Side-chain substitutions in a minibinder against the FixI HMA domain

The target was the heavy-metal-associated (HMA) domain of nitrogen fixation protein FixI from Bradyrhizobium diazoefficiens.

Target sequence: KHIDLAVEGVHCAGCMAKIERGLSAIPDVTLARVNLTDRRVALEWKAGTLDPGRFIDRLEELGYKAY

Starting binder, 94 residues: SKVSMKEVLRMAAITQKIEEEGLGAEALFRALDRFEALFEKAGGPRAEEGLPSVAFAKELAERYRKEGDEAERDNVINILYELNSILADVAANN

Modelled complex:
């Protein structure tokens, strides 16, 4: 499973590391990679009960608005 | 520790060359090592903020080396510009 989310406020290495770490901690997530040029995060996860809304919620917990 | 505006400009030129000429992982690692050395030489709170960013960028450069993902190269270049901004602050406060 794969999704790309636009993320506001991602301008630096610290933000990037925080996002990748926070999203990768979600069970069944196999990839979380920020693209600083595009201000997007690419996510991959094992098919199952994981709802992509979970990623939006985690990003908001970290202080980032996503679409 | 003595980081001058001359060194800031030198690192900016290196960063621009990497971006413009499409230089690969070896150039990225060399630039990151130079930023790291400059921050370690300068010391202080602002320079210390740069060191974790260097470490993370090296992780991304390694992903690029292993996988060839151009988005990771672009991420490292963006971080190199951030490091230049931090280095300029360091030089201004030496």

The site on the target comprised a helical face (Ala13, Met16, Ala17 and Glu20), a strand (Arg33, Val34 and Asn35) and the loop residues Cys12, Leu36 and Thr37. The binder met it mainly through helices 3 and 4. All structures and binding effects described here were predicted by computation, and none was measured experimentally. Each step made substitutions in the template, meaning the best binder obtained up to that point.

1. Glu67Met with Asp69His was predicted to destabilize the complex. Binder Glu67, in helix 3, and Asp69, in the following loop, had each formed a salt bridge with target Arg33. The variant could not be placed reliably on the target, plausibly because neither methionine nor histidine offers arginine a negative charge. The starting design remained the template.

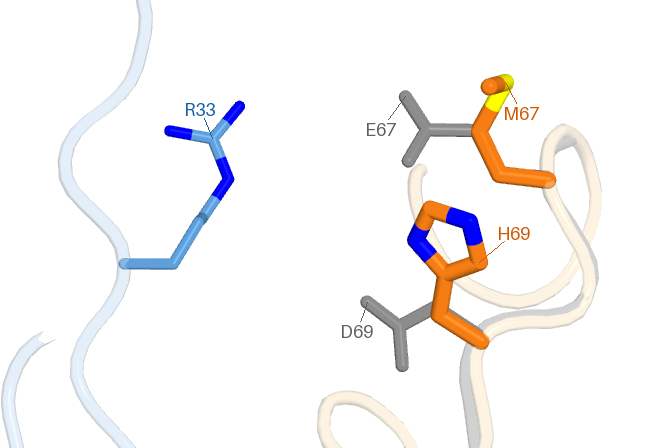
Glu67Met and Asp69His near target Arg33, with old side chains in gray, new ones in orange and target residues in blue. In every panel, a dashed line is a polar contact in that particular model; the text goes by what most predictions agree on, which may be fewer bonds.

2. Phe56Met with Asn75His was disfavored by the calculation. Phe56, in binder helix 3, had rested against target Ala13, Met16 and Ala17. Asn75, in helix 4, had touched target Met16 and hydrogen-bonded to the backbone of Val34 and Leu36. Losing either the broad aromatic ring or the compact amide could explain why no dependable binding geometry emerged. Neither substitution was kept.

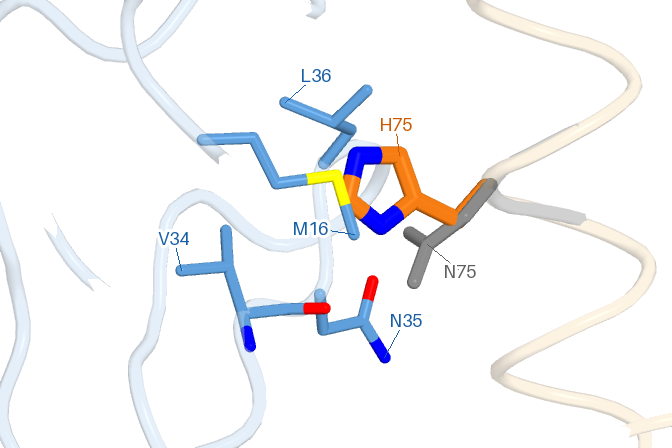
Asn75His, overlaid on the earlier design's pose, with target Met16, Val34, Asn35 and Leu36.

3. Ala71Val with Asn78Leu, both in helix 4, was predicted to boost binding. Alanine had only grazed target Asn35, whereas valine packed against it. Leu78 gave up asparagine's hydrogen bond to target Thr37 but lay against that residue as well as Leu36. Threonine carries a methyl group that suits a nonpolar neighbor, so added packing at either binder position may have supplied the gain. This variant became the template.

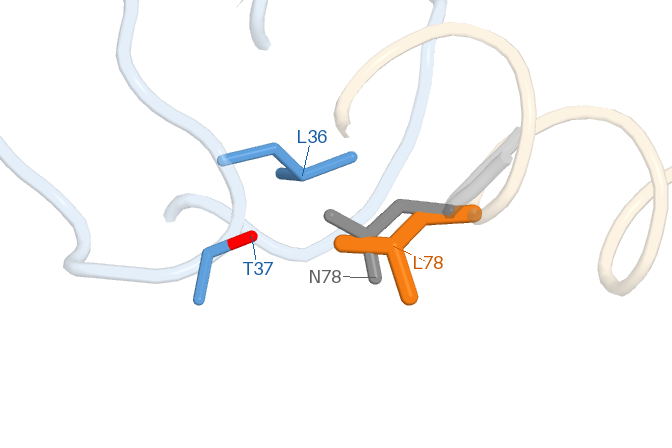
Asn78Leu beside target Leu36 and Thr37.

4. Gln16Lys in binder helix 1 and Glu40Lys in helix 2 were together predicted to stabilize the complex. Neither position touched the target consistently before or after, and binder Phe56 lost a contact with target Glu20 that had appeared in step 3. The binder's net charge shifted in the positive direction, but the contacts did not explain the improvement. Both lysines were carried forward.

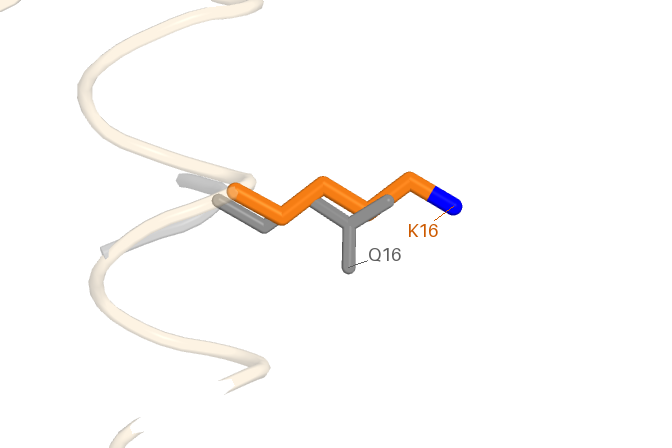
Gln16Lys, with no target residue close enough to be drawn.

5. Glu72Asn with Asp74Asn was predicted to diminish binding sharply. In helix 4, Glu72 had formed a salt bridge with target Arg33 while lying near the like-charged target Glu20. Asn72 made no lasting contact, and the bridge from binder Asp69 to Arg33 also disappeared. Position 74 brushed target Thr37 in either form. The lost attraction probably outweighed any relief from repulsion, and the template was retained.

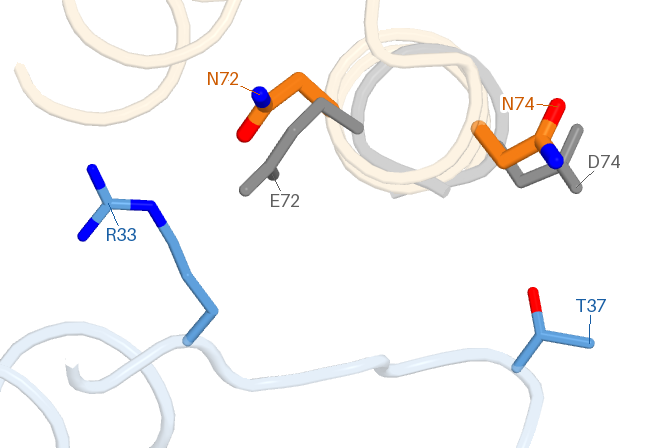
Glu72Asn and Asp74Asn with target Arg33 and Thr37.

6. Pro52Ala with Ser53Ala, in helix 3, was favored by the calculation. The contacts were unchanged: position 52 had no regular partner on the target, and position 53 only skimmed target Ala13. Alanine suits a helix better than proline or serine generally does, so the pair may have steadied the helix bearing Phe56. Both alanines entered the template.

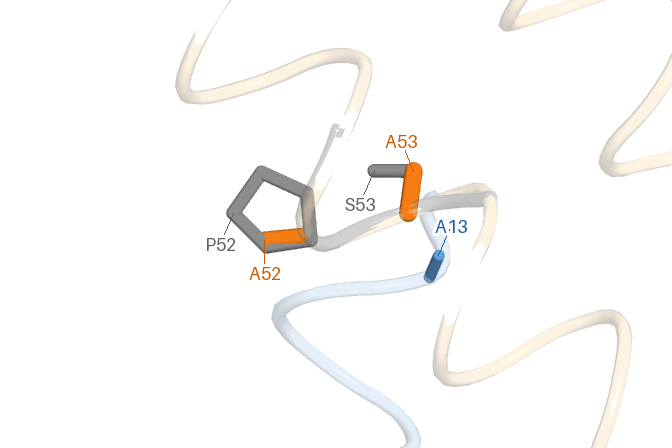
Ser53Ala and Pro52Ala with target Ala13.

7. Leu9Lys in helix 1, combined with Ala42Gly in helix 2, was predicted to boost binding. Neither the old nor the new residues engaged the target persistently, so the interface contacts offered no explanation. The variant was adopted as the template.

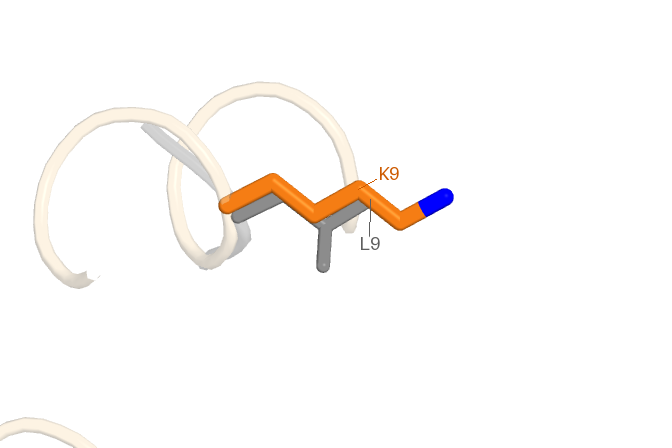
Leu9Lys, with no target residue within drawing range.

8. Ala53Leu with Arg63Ala, both in helix 3, was strongly disfavored by the calculation. Binder Arg63 had formed a salt bridge with target Glu20 and lain against target Arg33 despite their shared charge. Alanine lacks the reach and charge for this role, while leucine at position 53 might have crowded target Ala13. The variant's placement was too uncertain to separate these possibilities, and it was discarded.

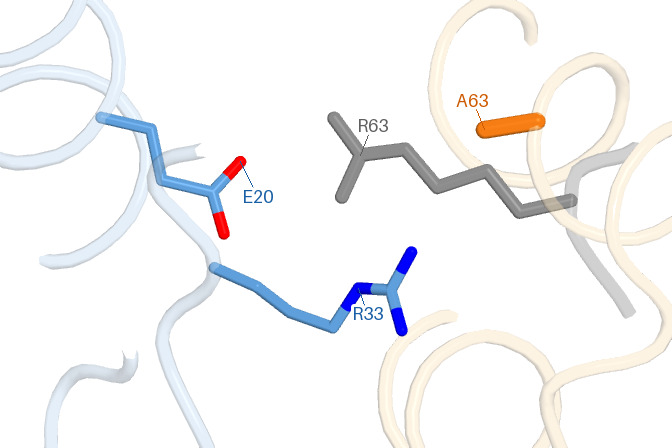
Arg63Ala with target Glu20 and Arg33.

9. Asn75Ile with Glu82Val was predicted to destabilize the complex severely. Both original helix 4 residues had hydrogen-bonded to the target backbone, Asn75 at Val34 and Leu36, and Glu82 at Ala13. Glu82 had also packed against target Cys12. Hydrocarbon side chains cannot make such hydrogen bonds, which probably explains why no well-defined complex was found. The template stood.

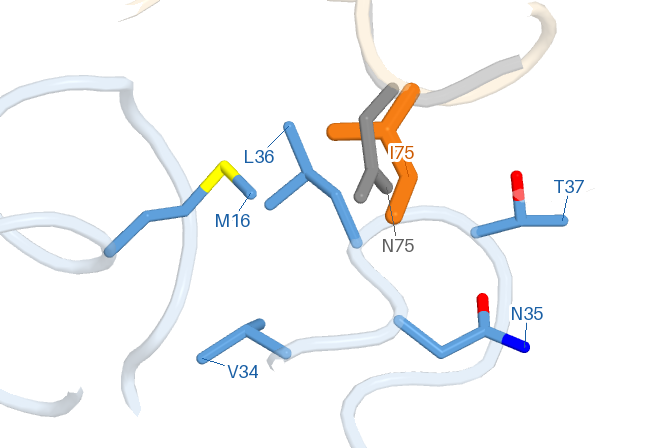
Asn75Ile, overlaid on the earlier design's pose, with target Met16, Val34, Asn35, Leu36 and Thr37.

10. Val8Ala with Arg30Glu left predicted binding essentially unchanged. These binder positions, in helices 1 and 2, had no sustained contact with the target in either design, which may be why a smaller side chain and a reversed charge were tolerated. The substitutions were not carried forward.

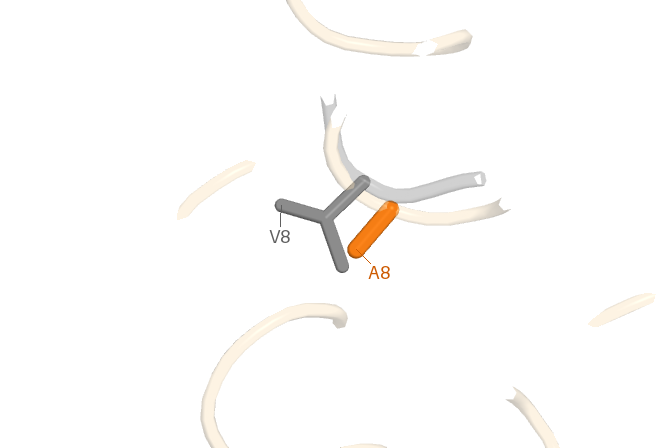
Val8Ala, with no target residue near enough to show.

11. Arg63Leu with Asn75Ser was predicted to diminish binding greatly. Leucine could not replace the salt bridge to target Glu20. Serine, although polar, is shorter than asparagine and lacks the amide that had engaged the backbone of target Val34 and Leu36. Either loss might have left the binder without a reliable orientation, and the pair was rejected.

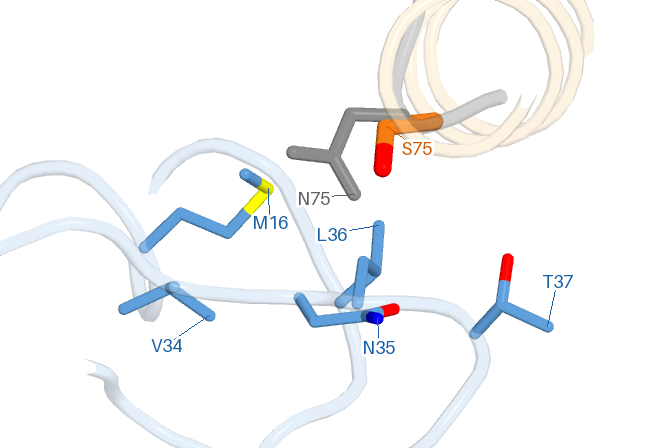
Asn75Ser with target Met16, Val34, Asn35, Leu36 and Thr37.

12. Ala37Ser in binder helix 2, paired with Ala88Asp in helix 4, was about neutral in the calculation. Neither position made steady contact with the target before or after. Even on a helix that formed much of the interface, a new charge appeared acceptable outside the contact patch. The template stayed as it was.

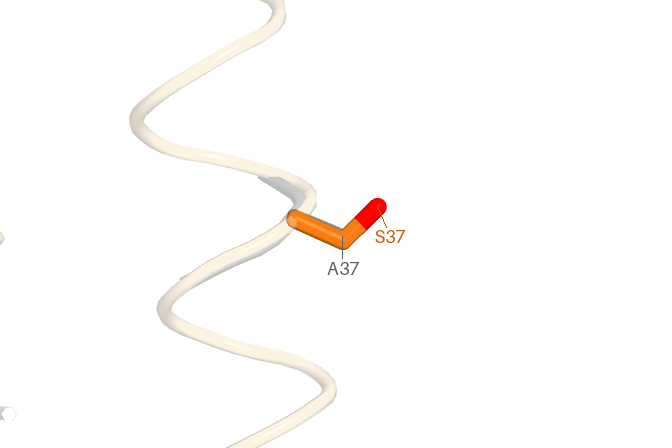
Ala37Ser, with no target residue close enough to appear.

13. Ile79Leu with Glu82Gln, both in helix 4, was disfavored by the calculation. In the template Ile79 touched target Ala13, and leucine reached Met16 and Leu36 as well. Gln82, however, hydrogen-bonded to the backbone of target His11, abandoning glutamate's contacts with Cys12 and Ala13. The broader packing apparently failed to offset that shift, although the effects were not separated. Both substitutions were dropped.

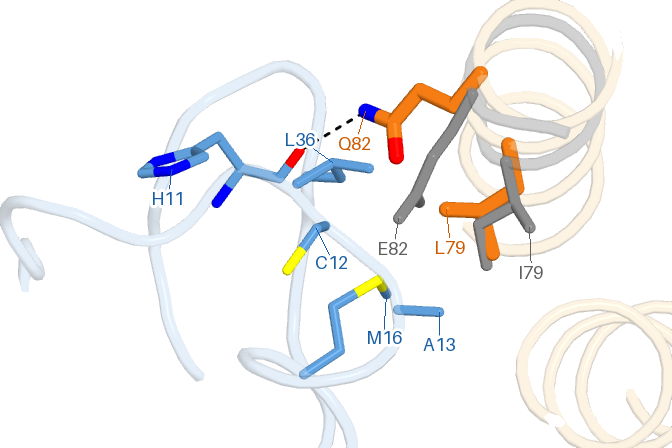
Ile79Leu and Glu82Gln with target His11, Cys12, Ala13, Met16 and Leu36.

14. Arg63Trp with Glu82Gln was predicted to destabilize the complex greatly. A bulky, neutral ring replaced the charged partner of target Glu20, and the carboxylate at target Ala13 was again removed. No trustworthy arrangement resulted. Because Gln82 had allowed a defined complex in step 13, tryptophan was the likelier cause of the further damage, though Leu79 was also absent here. The template was kept.

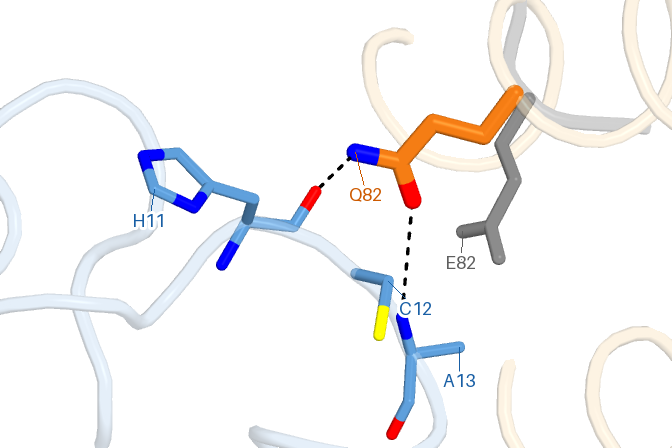
Glu82Gln with target His11, Cys12 and Ala13.

15. Leu78Met with Glu82Asp was heavily disfavored by the calculation. Methionine kept the contact with target Leu36 but lost Thr37. Aspartate preserved the charge yet only grazed target Cys12 and Ala13, suggesting that a side chain shorter by one carbon could not reach the backbone to hydrogen-bond. Packing gained between binder Leu60 and target Met16 did not compensate, and the variant was set aside.

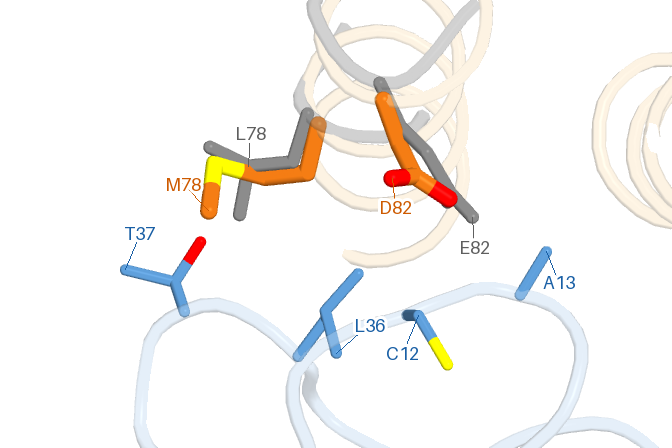
Leu78Met and Glu82Asp with target Cys12, Ala13, Leu36 and Thr37.

16. Glu72Ala with Glu82Asn was predicted to diminish binding by a wide margin. Alanine removed a salt-bridge partner of target Arg33, and asparagine had neither the length nor the charge of the glutamate that had reached target Ala13. The binder's position became uncertain, consistent with the loss of polar anchors in separate parts of the site. The template was unchanged.

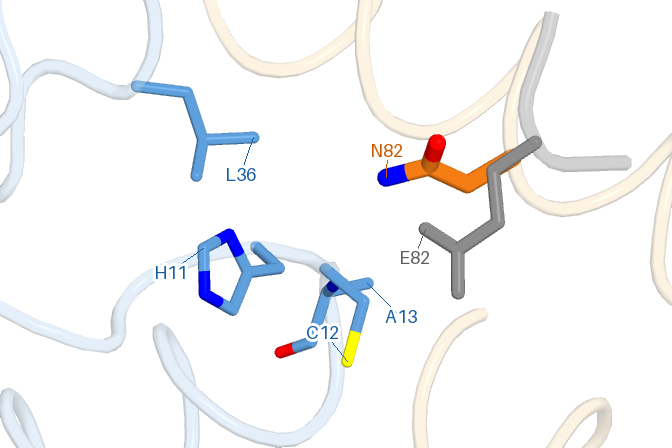
Glu82Asn with target His11, Cys12, Ala13 and Leu36.

17. Leu78Ala with Ile79Val was predicted to destabilize the complex substantially. Ala78 still met target Leu36 but no longer Thr37, while Val79 kept the contact with target Ala13. The salt bridge from binder Asp69 to target Arg33 was also lost. Trimming adjacent nonpolar side chains may have loosened the seating of helix 4, and neither change was retained.

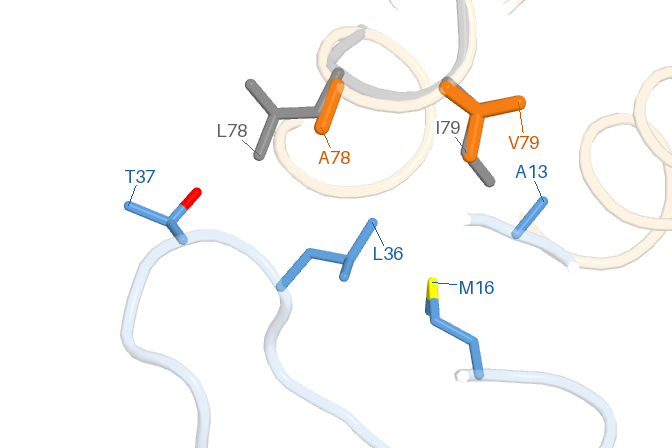
Leu78Ala and Ile79Val with target Ala13, Met16, Leu36 and Thr37.

The best design overall was the template established in step 7: SKVSMKEVKRMAAITKKIEEEGLGAEALFRALDRFEALFKKGGGPRAEEGLAAVAFAKELAERYRKEGDEVERDNVILILYELNSILADVAANN

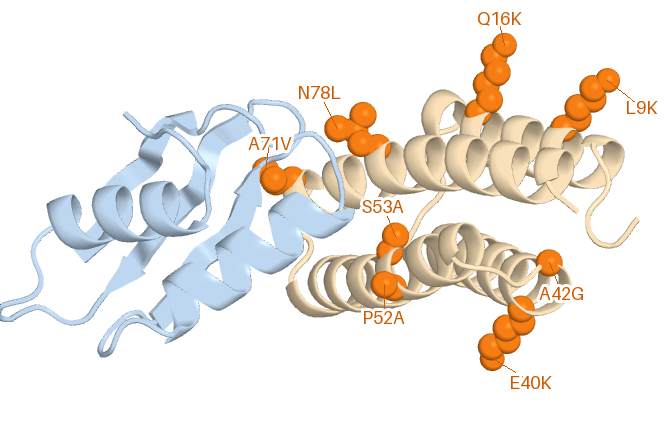
The final complex, with the target in pale blue, the binder in pale orange and side chains that differ from the start as orange spheres.

This design carried Leu9Lys, Gln16Lys, Glu40Lys, Ala42Gly, Pro52Ala, Ser53Ala, Ala71Val and Asn78Leu. The calculation strongly favored it over the starting binder, and its interface was modelled with confidence. Because substitutions came in pairs, the preferences of individual positions remained inferences.

The predictions favored a binder that covered the target's nonpolar surface with substantial hydrophobic side chains: aromatic Phe56 over the target helix, Ile79 against Ala13, Val71 against Asn35, and Leu78 across Leu36 and Thr37. They also favored polar groups that reached the target backbone, namely the amide of Asn75 at Val34 and Leu36 and the full-length carboxylate of Glu82 at Ala13. Complementary charges completed the interface, with binder Arg63 facing target Glu20, and binder Glu67, Asp69 and Glu72 gathered around target Arg33.

The predictions disfavored variants that neutralized those charges, replaced Asn75, shrank positions 78 and 79 together, or altered Glu82 even conservatively. Positions with little or no target contact allowed more freedom, provided that these interface residues stayed in place.